Nanobody substitutions against a MazF family transcriptional regulator

The site on this MazF family transcriptional regulator, from a marine sediment metagenome, posed a problem of mixed chemistry. A helix presented acidic side chains among leucines, beside a strand isoleucine and a loop arginine, so a binder had to cover nonpolar surface while accommodating charges. All structures and binding effects described here were predicted by computation, and none was measured.

Target sequence: MELRRGHIISINKKEWQHSKSKPYRPALVVIEGKGEYTIAAPITHVKKRNKYCIEIHSPDDLVEGSLKYKVSYIKVNDTQPISNKSIRKIIGRINQEKIKEVLTILDEILEKKLIK

Starting nanobody sequence: DVQLVESGGGLVQAGGSLRLSCAASGFTFDDYAMYWGRQAPGKGREWVSGISMTGLYAAYASSVKGRFTISRDNAKNTLYLQMNNLKPEDTALYYCVKQNGPLEPLVRRLSDDDYWGQGTQVTVSS

The predicted pose of the binder on its target:
């Protein structure tokens, strides 16, 4: 499948490996990968107090597809490489304004680590 | 293929201004921090100014801080350097540089692993 920045993908998230079920979870593609990995930010429906989480509304913030919940949160501070083998399918795509919002927060996270 | 094409150099009197441009192609411009380097005659390369991938964070060498302003237009894949109050010691070949590695923080030093353009000459007469 051809992944692009802004795609919402369904992945098998490792943090649930100890549960009786292995739920698929949405994630946002931040950098499309070549080969083994894609750089992605997890998406959750649980409101987070972290200032680096971005609220998204389905369908208002999407140009394609949908999310299960009307309001979800992109955990930009948890952006990380994920194995391409864990990706099940593309389930949507966020709009350009939301992509810019994500990149702005990511840029701040990266630059703060340099300052410290 | 990565391409960085610098322009806007020239001859200017001390105290004058120039605006350098760098047209970028062959990569996803928005994913990378960018910087300007320069090399004066008979000297090594110097890191001048850099800018983060979104353009929200910029850094400057102490010798140019307050006089130079780096910017980028991600819609046009273009990096800029506005140079004001130019001094003879600013005379150099100025290079547009793509920092190695996507989604990396702006680094305030030169690296041989970065991709360098061909450069544009800036000459400041006294």

Residues are numbered sequentially along each chain, without an antibody numbering scheme. At the start, the binder's CDR1 reached target Arg5, CDR2 lay along the helix around target Asp107, and CDR3 spanned target Ile31 and Glu111. Each candidate was compared with the parent sequence, meaning the best design up to that point.

Under p.Pro105Ile in CDR3, the binder's predicted affinity fell. The proline had rested against target Glu111 and Leu114, whereas the variant had no reliable pose. Isoleucine kept the nonpolar character but lacked the ring that restrains the backbone, so the loop may have lost its shape.

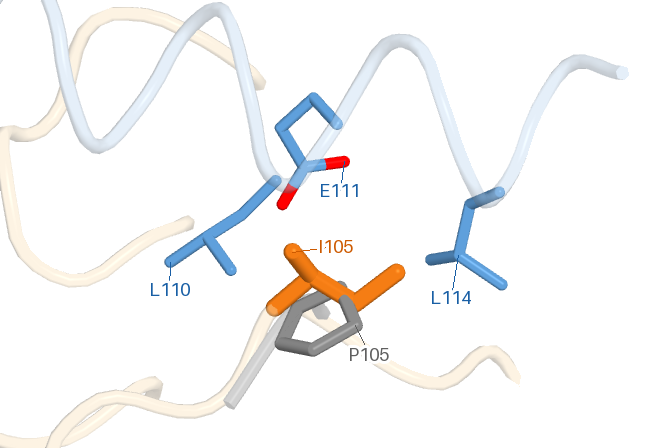
Substitution p.Pro105Ile overlaid on the parent pose near target Leu110, Glu111 and Leu114, with the old side chain gray, the new one orange and target residues blue. Only one of the repeated predictions is pictured each time, with dashes for its possible hydrogen bonds; the text follows the consensus of the predictions, so the two can differ.

In simulations of the complex, p.Tyr57Lys/p.Gly101Phe was predicted to bind far less favorably than the parent sequence. Tyr57 in CDR2 had covered target Asp107, Glu108 and Glu111, while Gly101 in CDR3 had made no stable contact. Although lysine complemented the acids in charge, no dependable pose emerged, and the loss could not be assigned to either substitution.

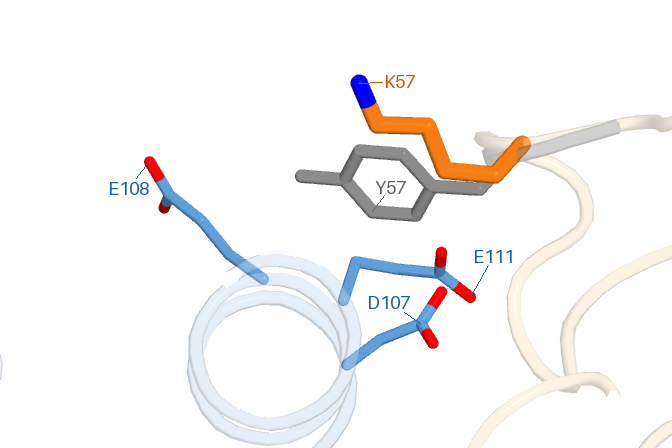
Substitution p.Tyr57Lys near target Asp107, Glu108 and Glu111.

The p.Leu103Phe candidate was predicted to bind worse. This CDR3 leucine had packed against target Ile31 and Leu106, between strand and helix. With phenylalanine the binder could not be placed with confidence, perhaps because a rigid ring fitted that space poorly.

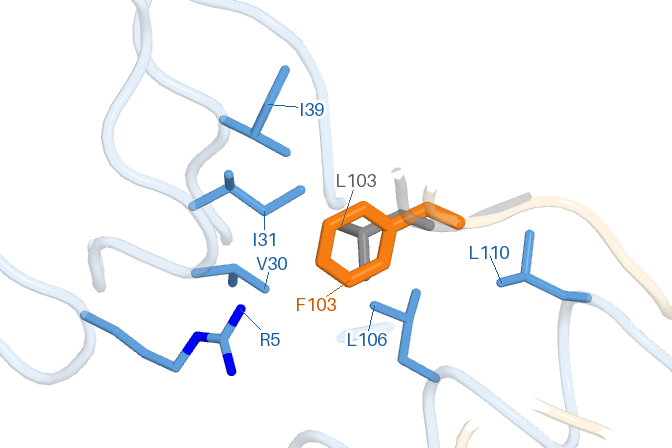
Substitution p.Leu103Phe among target Val30, Ile31, Ile39, Leu106 and Leu110.

For this binder, p.Met53Leu/p.Tyr57Lys greatly hindered modelled binding. Met53 in CDR2 had contacted target Leu106 and Asp107, so this pair altered two neighboring contacts with the helix. The pose became uncertain, leaving their separate effects unresolved.

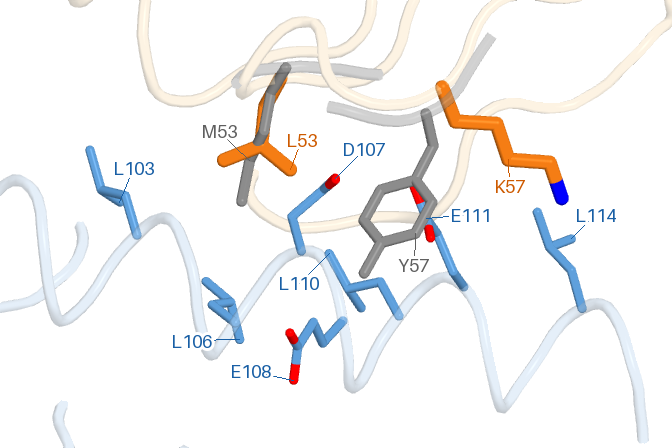
Substitutions p.Met53Leu/p.Tyr57Lys along target Leu106, Asp107, Glu108, Leu110 and Glu111.

With p.Leu103Trp, computed affinity dropped sharply. No trustworthy pose remained to replace the leucine's packing on target Ile31 and Leu106. Tryptophan fared worse than the smaller phenylalanine, which suggested that room here was limited.

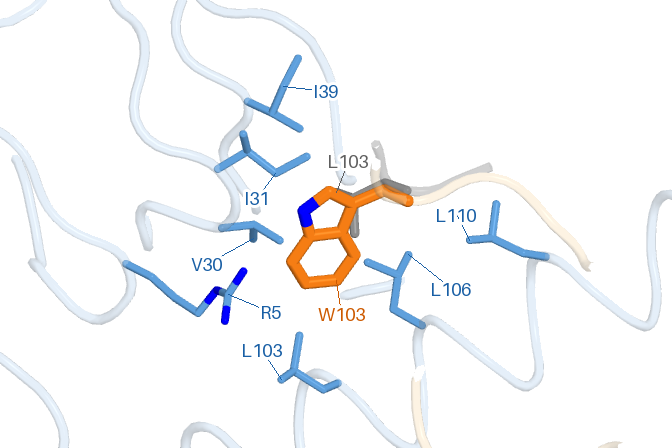
Substitution p.Leu103Trp among target Val30, Ile31, Ile39, Leu106 and Leu110.

The p.Ser52Val/p.Tyr57Trp candidate was computed to bind much less favorably than its parent. Ser52 in CDR2 had hydrogen-bonded to target Asp107 and touched Glu111. Valine removed its hydroxyl while tryptophan enlarged the ring over the acids, and either could have explained the lack of a settled pose.

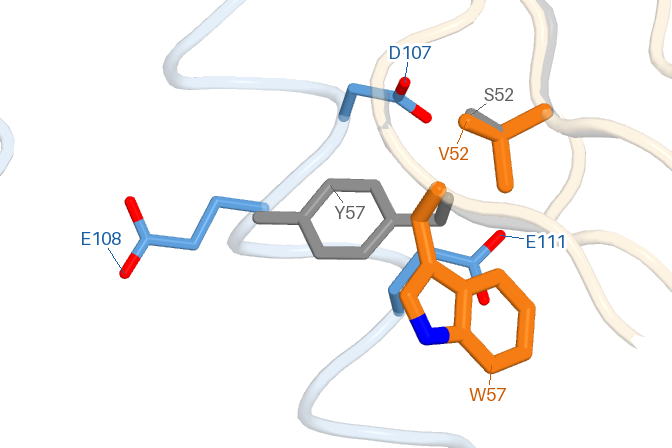
Substitutions p.Ser52Val/p.Tyr57Trp overlaid on the parent pose near target Asp107, Glu108 and Glu111.

The p.Pro105Leu variant was expected to bind far worse. Like isoleucine, leucine gave no credible pose in place of the proline's contacts with target Glu111 and Leu114. A larger nonpolar side chain apparently could not stand in for the compact ring.

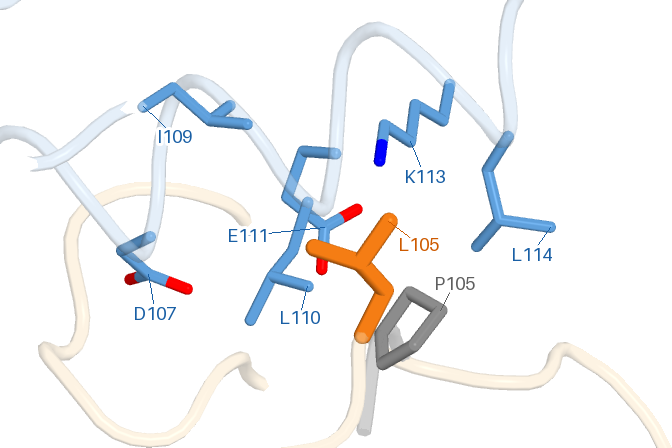
Substitution p.Pro105Leu overlaid on the parent pose near target Leu110, Glu111 and Leu114.

On its own, p.Tyr57Trp severely impaired predicted binding. The tyrosine's packing across target Asp107, Glu108 and Glu111 gave way to an uncertain pose, possibly because the indole was too bulky. Tryptophan alone thus sufficed for a large loss, leaving the effect of valine at binder position 52 unknown.

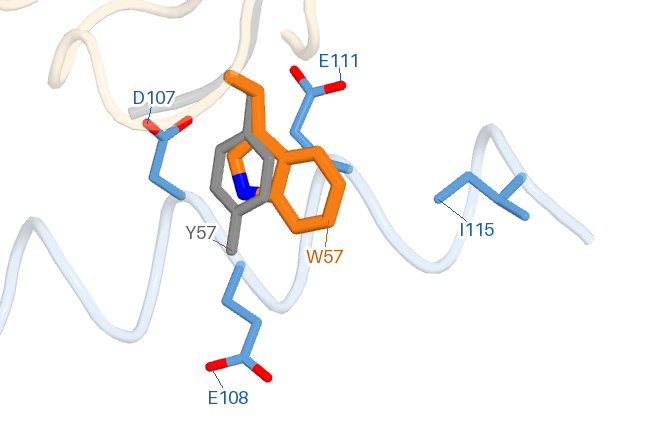
Substitution p.Tyr57Trp overlaid on the parent pose near target Asp107, Glu108, Glu111 and Ile115.

Under p.Tyr57Ala/p.Pro105Ala, modelled affinity fell steeply. Both original residues had packed on target Glu111, from different loops. Trimming them together removed side-chain surface and the proline's restraint, and left no convincing pose, though neither change was isolated.

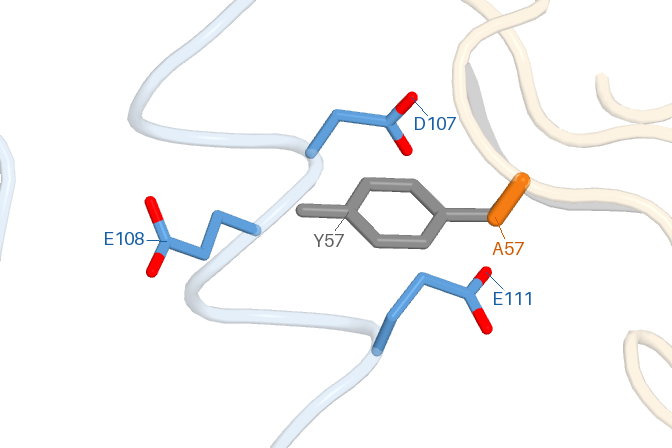
Substitution p.Tyr57Ala overlaid on the parent pose near target Asp107, Glu108 and Glu111.

With p.Leu106Met in CDR3, the nanobody was predicted to bind more favorably than the parent sequence. Leucine and methionine both packed on target Glu111 and formed a backbone hydrogen bond to it, so the contacts did not explain the gain. The unbranched, flexible methionine may have settled more easily against the helix. This candidate became the parent.

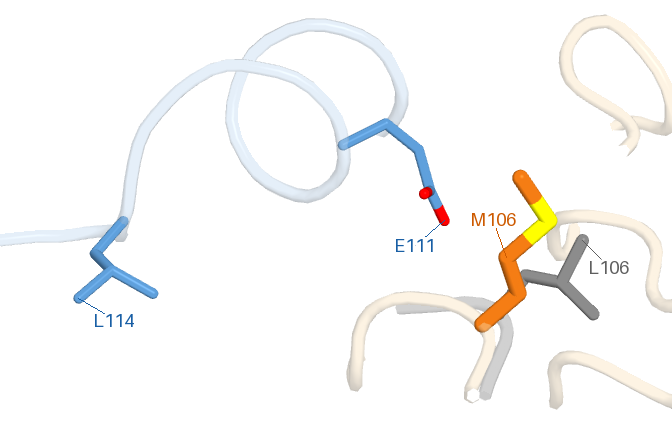
Substitution p.Leu106Met near target Glu111 and Leu114.

The p.Met53Leu/p.Thr54Val candidate was predicted to bind better. In this parent, Met53 had packed on target Leu106, Asp107 and Leu110; leucine kept the last two and added a backbone hydrogen bond to Asp107. Valine gave up threonine's side-chain hydrogen bond to Asp107, kept the backbone one, and added packing on target Leu103 and Thr104.

Elsewhere, binder Asp30 gained a salt bridge with target Arg5 and packing on target Leu103. Binder Leu56 gained a backbone hydrogen bond to Asp107, while Tyr57 lost contact with that aspartate. CDR2 seemed to have resettled, holding the acid with its backbone and covering the surroundings with nonpolar side chains. Neither substitution could be credited alone, and both were carried forward.

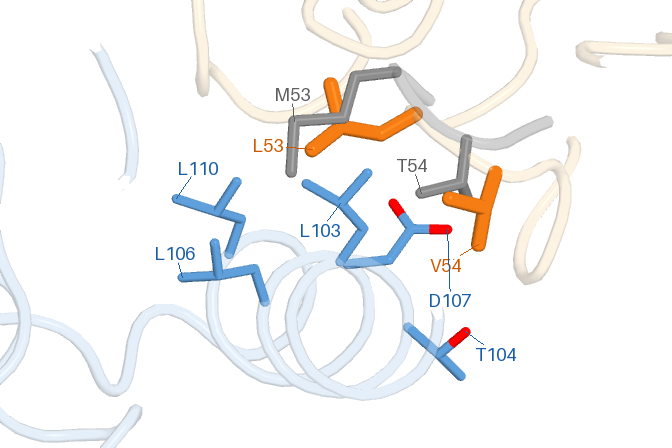
Substitutions p.Met53Leu/p.Thr54Val against target Leu103, Thr104, Leu106, Asp107 and Leu110.

In CDR1, p.Asp31Glu helped computed binding. Glutamate preserved the salt bridge with target Arg5 and added packing on target Ile31, although it came near the like-charged target Glu32. The extra methylene plausibly supplied enough reach and packing to outweigh that repulsion. The substitution joined the parent sequence.

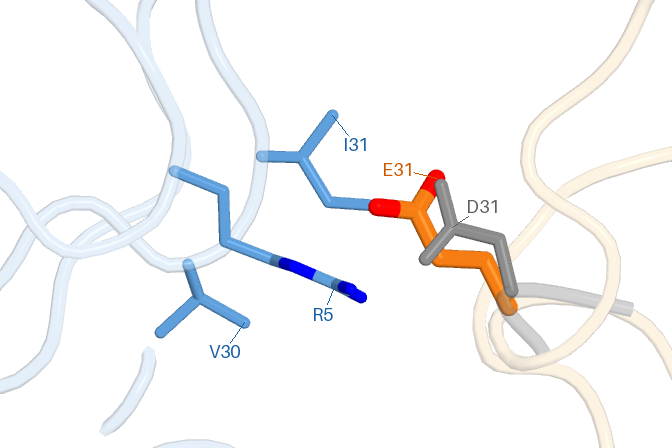
Substitution p.Asp31Glu near target Arg5, Val30 and Ile31.

With p.Gly55Asn, predicted affinity declined greatly. This CDR2 glycine had made a backbone hydrogen bond to target Asp107, and the variant lacked a reliable pose. Adding a side chain may have crowded or distorted the turn around the aspartate.

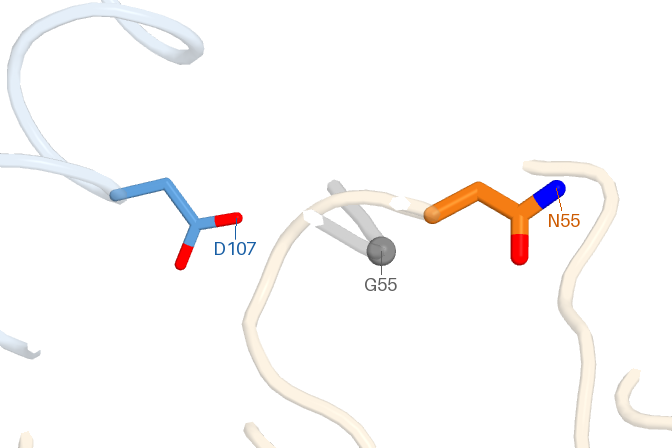
Substitution p.Gly55Asn overlaid on the parent pose near target Asp107.

In simulations, the p.Val107Asn candidate was expected to bind about as favorably as its parent. Neither residue at this CDR3 position touched the target consistently, which probably explained the indifference to polarity. Binder Leu56 lost its packing on target Glu108 without evident cost, and the parent was retained.

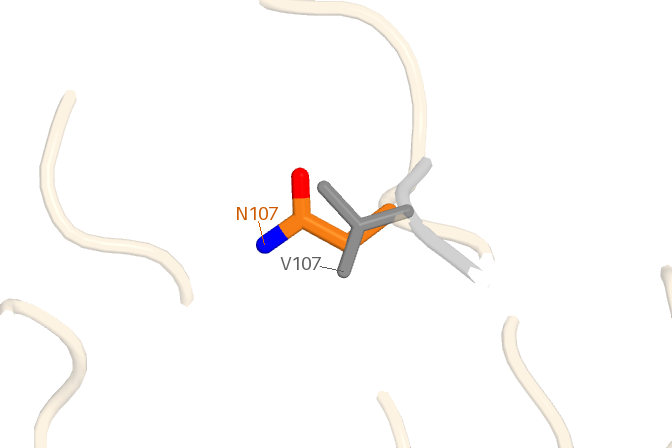
Substitution p.Val107Asn, with no target residue close enough to be drawn.

The p.Tyr57Lys variant was predicted to bind about as well as the parent sequence, which stayed unchanged. Lysine packed on target Glu111 as tyrosine had, without forming a salt bridge, and binder Pro105 gained contact with target Leu110. Lysine had earlier appeared in two large losses, but with other substitutions and in a parent whose Tyr57 covered three acids. With only Glu111 left to cover, the position may have become more tolerant.

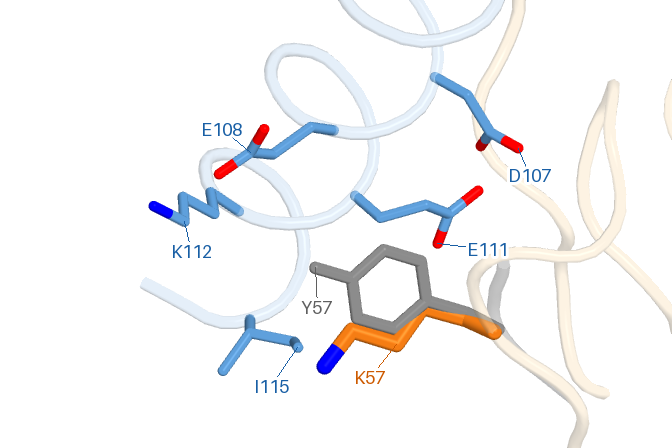
Substitution p.Tyr57Lys near target Asp107, Glu108, Glu111 and Lys112.

The best design carried p.Asp31Glu/p.Met53Leu/p.Thr54Val/p.Leu106Met. It was predicted to bind far better than the starting nanobody, with a confidently modelled interface.

Final nanobody sequence: DVQLVESGGGLVQAGGSLRLSCAASGFTFDEYAMYWGRQAPGKGREWVSGISLVGLYAAYASSVKGRFTISRDNAKNTLYLQMNNLKPEDTALYYCVKQNGPLEPMVRRLSDDDYWGQGTQVTVSS

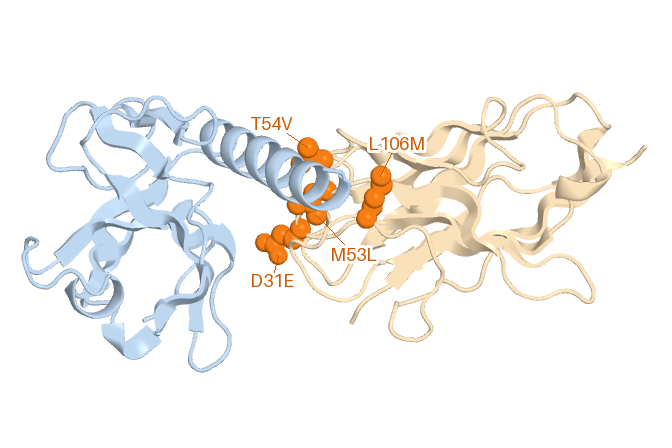
The whole final complex, with the target pale blue, the binder pale orange and side chains that differ from the start as orange spheres.

Overall, the predictions favored a binder that surrounded target Asp107 with hydrogen bonds from Ser52 and the backbone of residues 53 to 56. That loop did best with glycine at 55 and with leucine and valine together at 53 and 54, covering the nonpolar helix surface. Target Arg5 was best met by acids at binder positions 30 and 31, with glutamate preferred at 31. Target Ile31 suited binder Pro102 and Leu103, while target Glu111 suited proline at 105, methionine at 106, and tyrosine or, in the improved design, lysine at 57.

The predictions argued against aromatic rings at binder position 103, tryptophan at 57, isoleucine or leucine at 105, and asparagine at 55. They favored modest changes of shape and reach over added bulk, and showed no gain from simply placing a positive charge beside the acidic helix.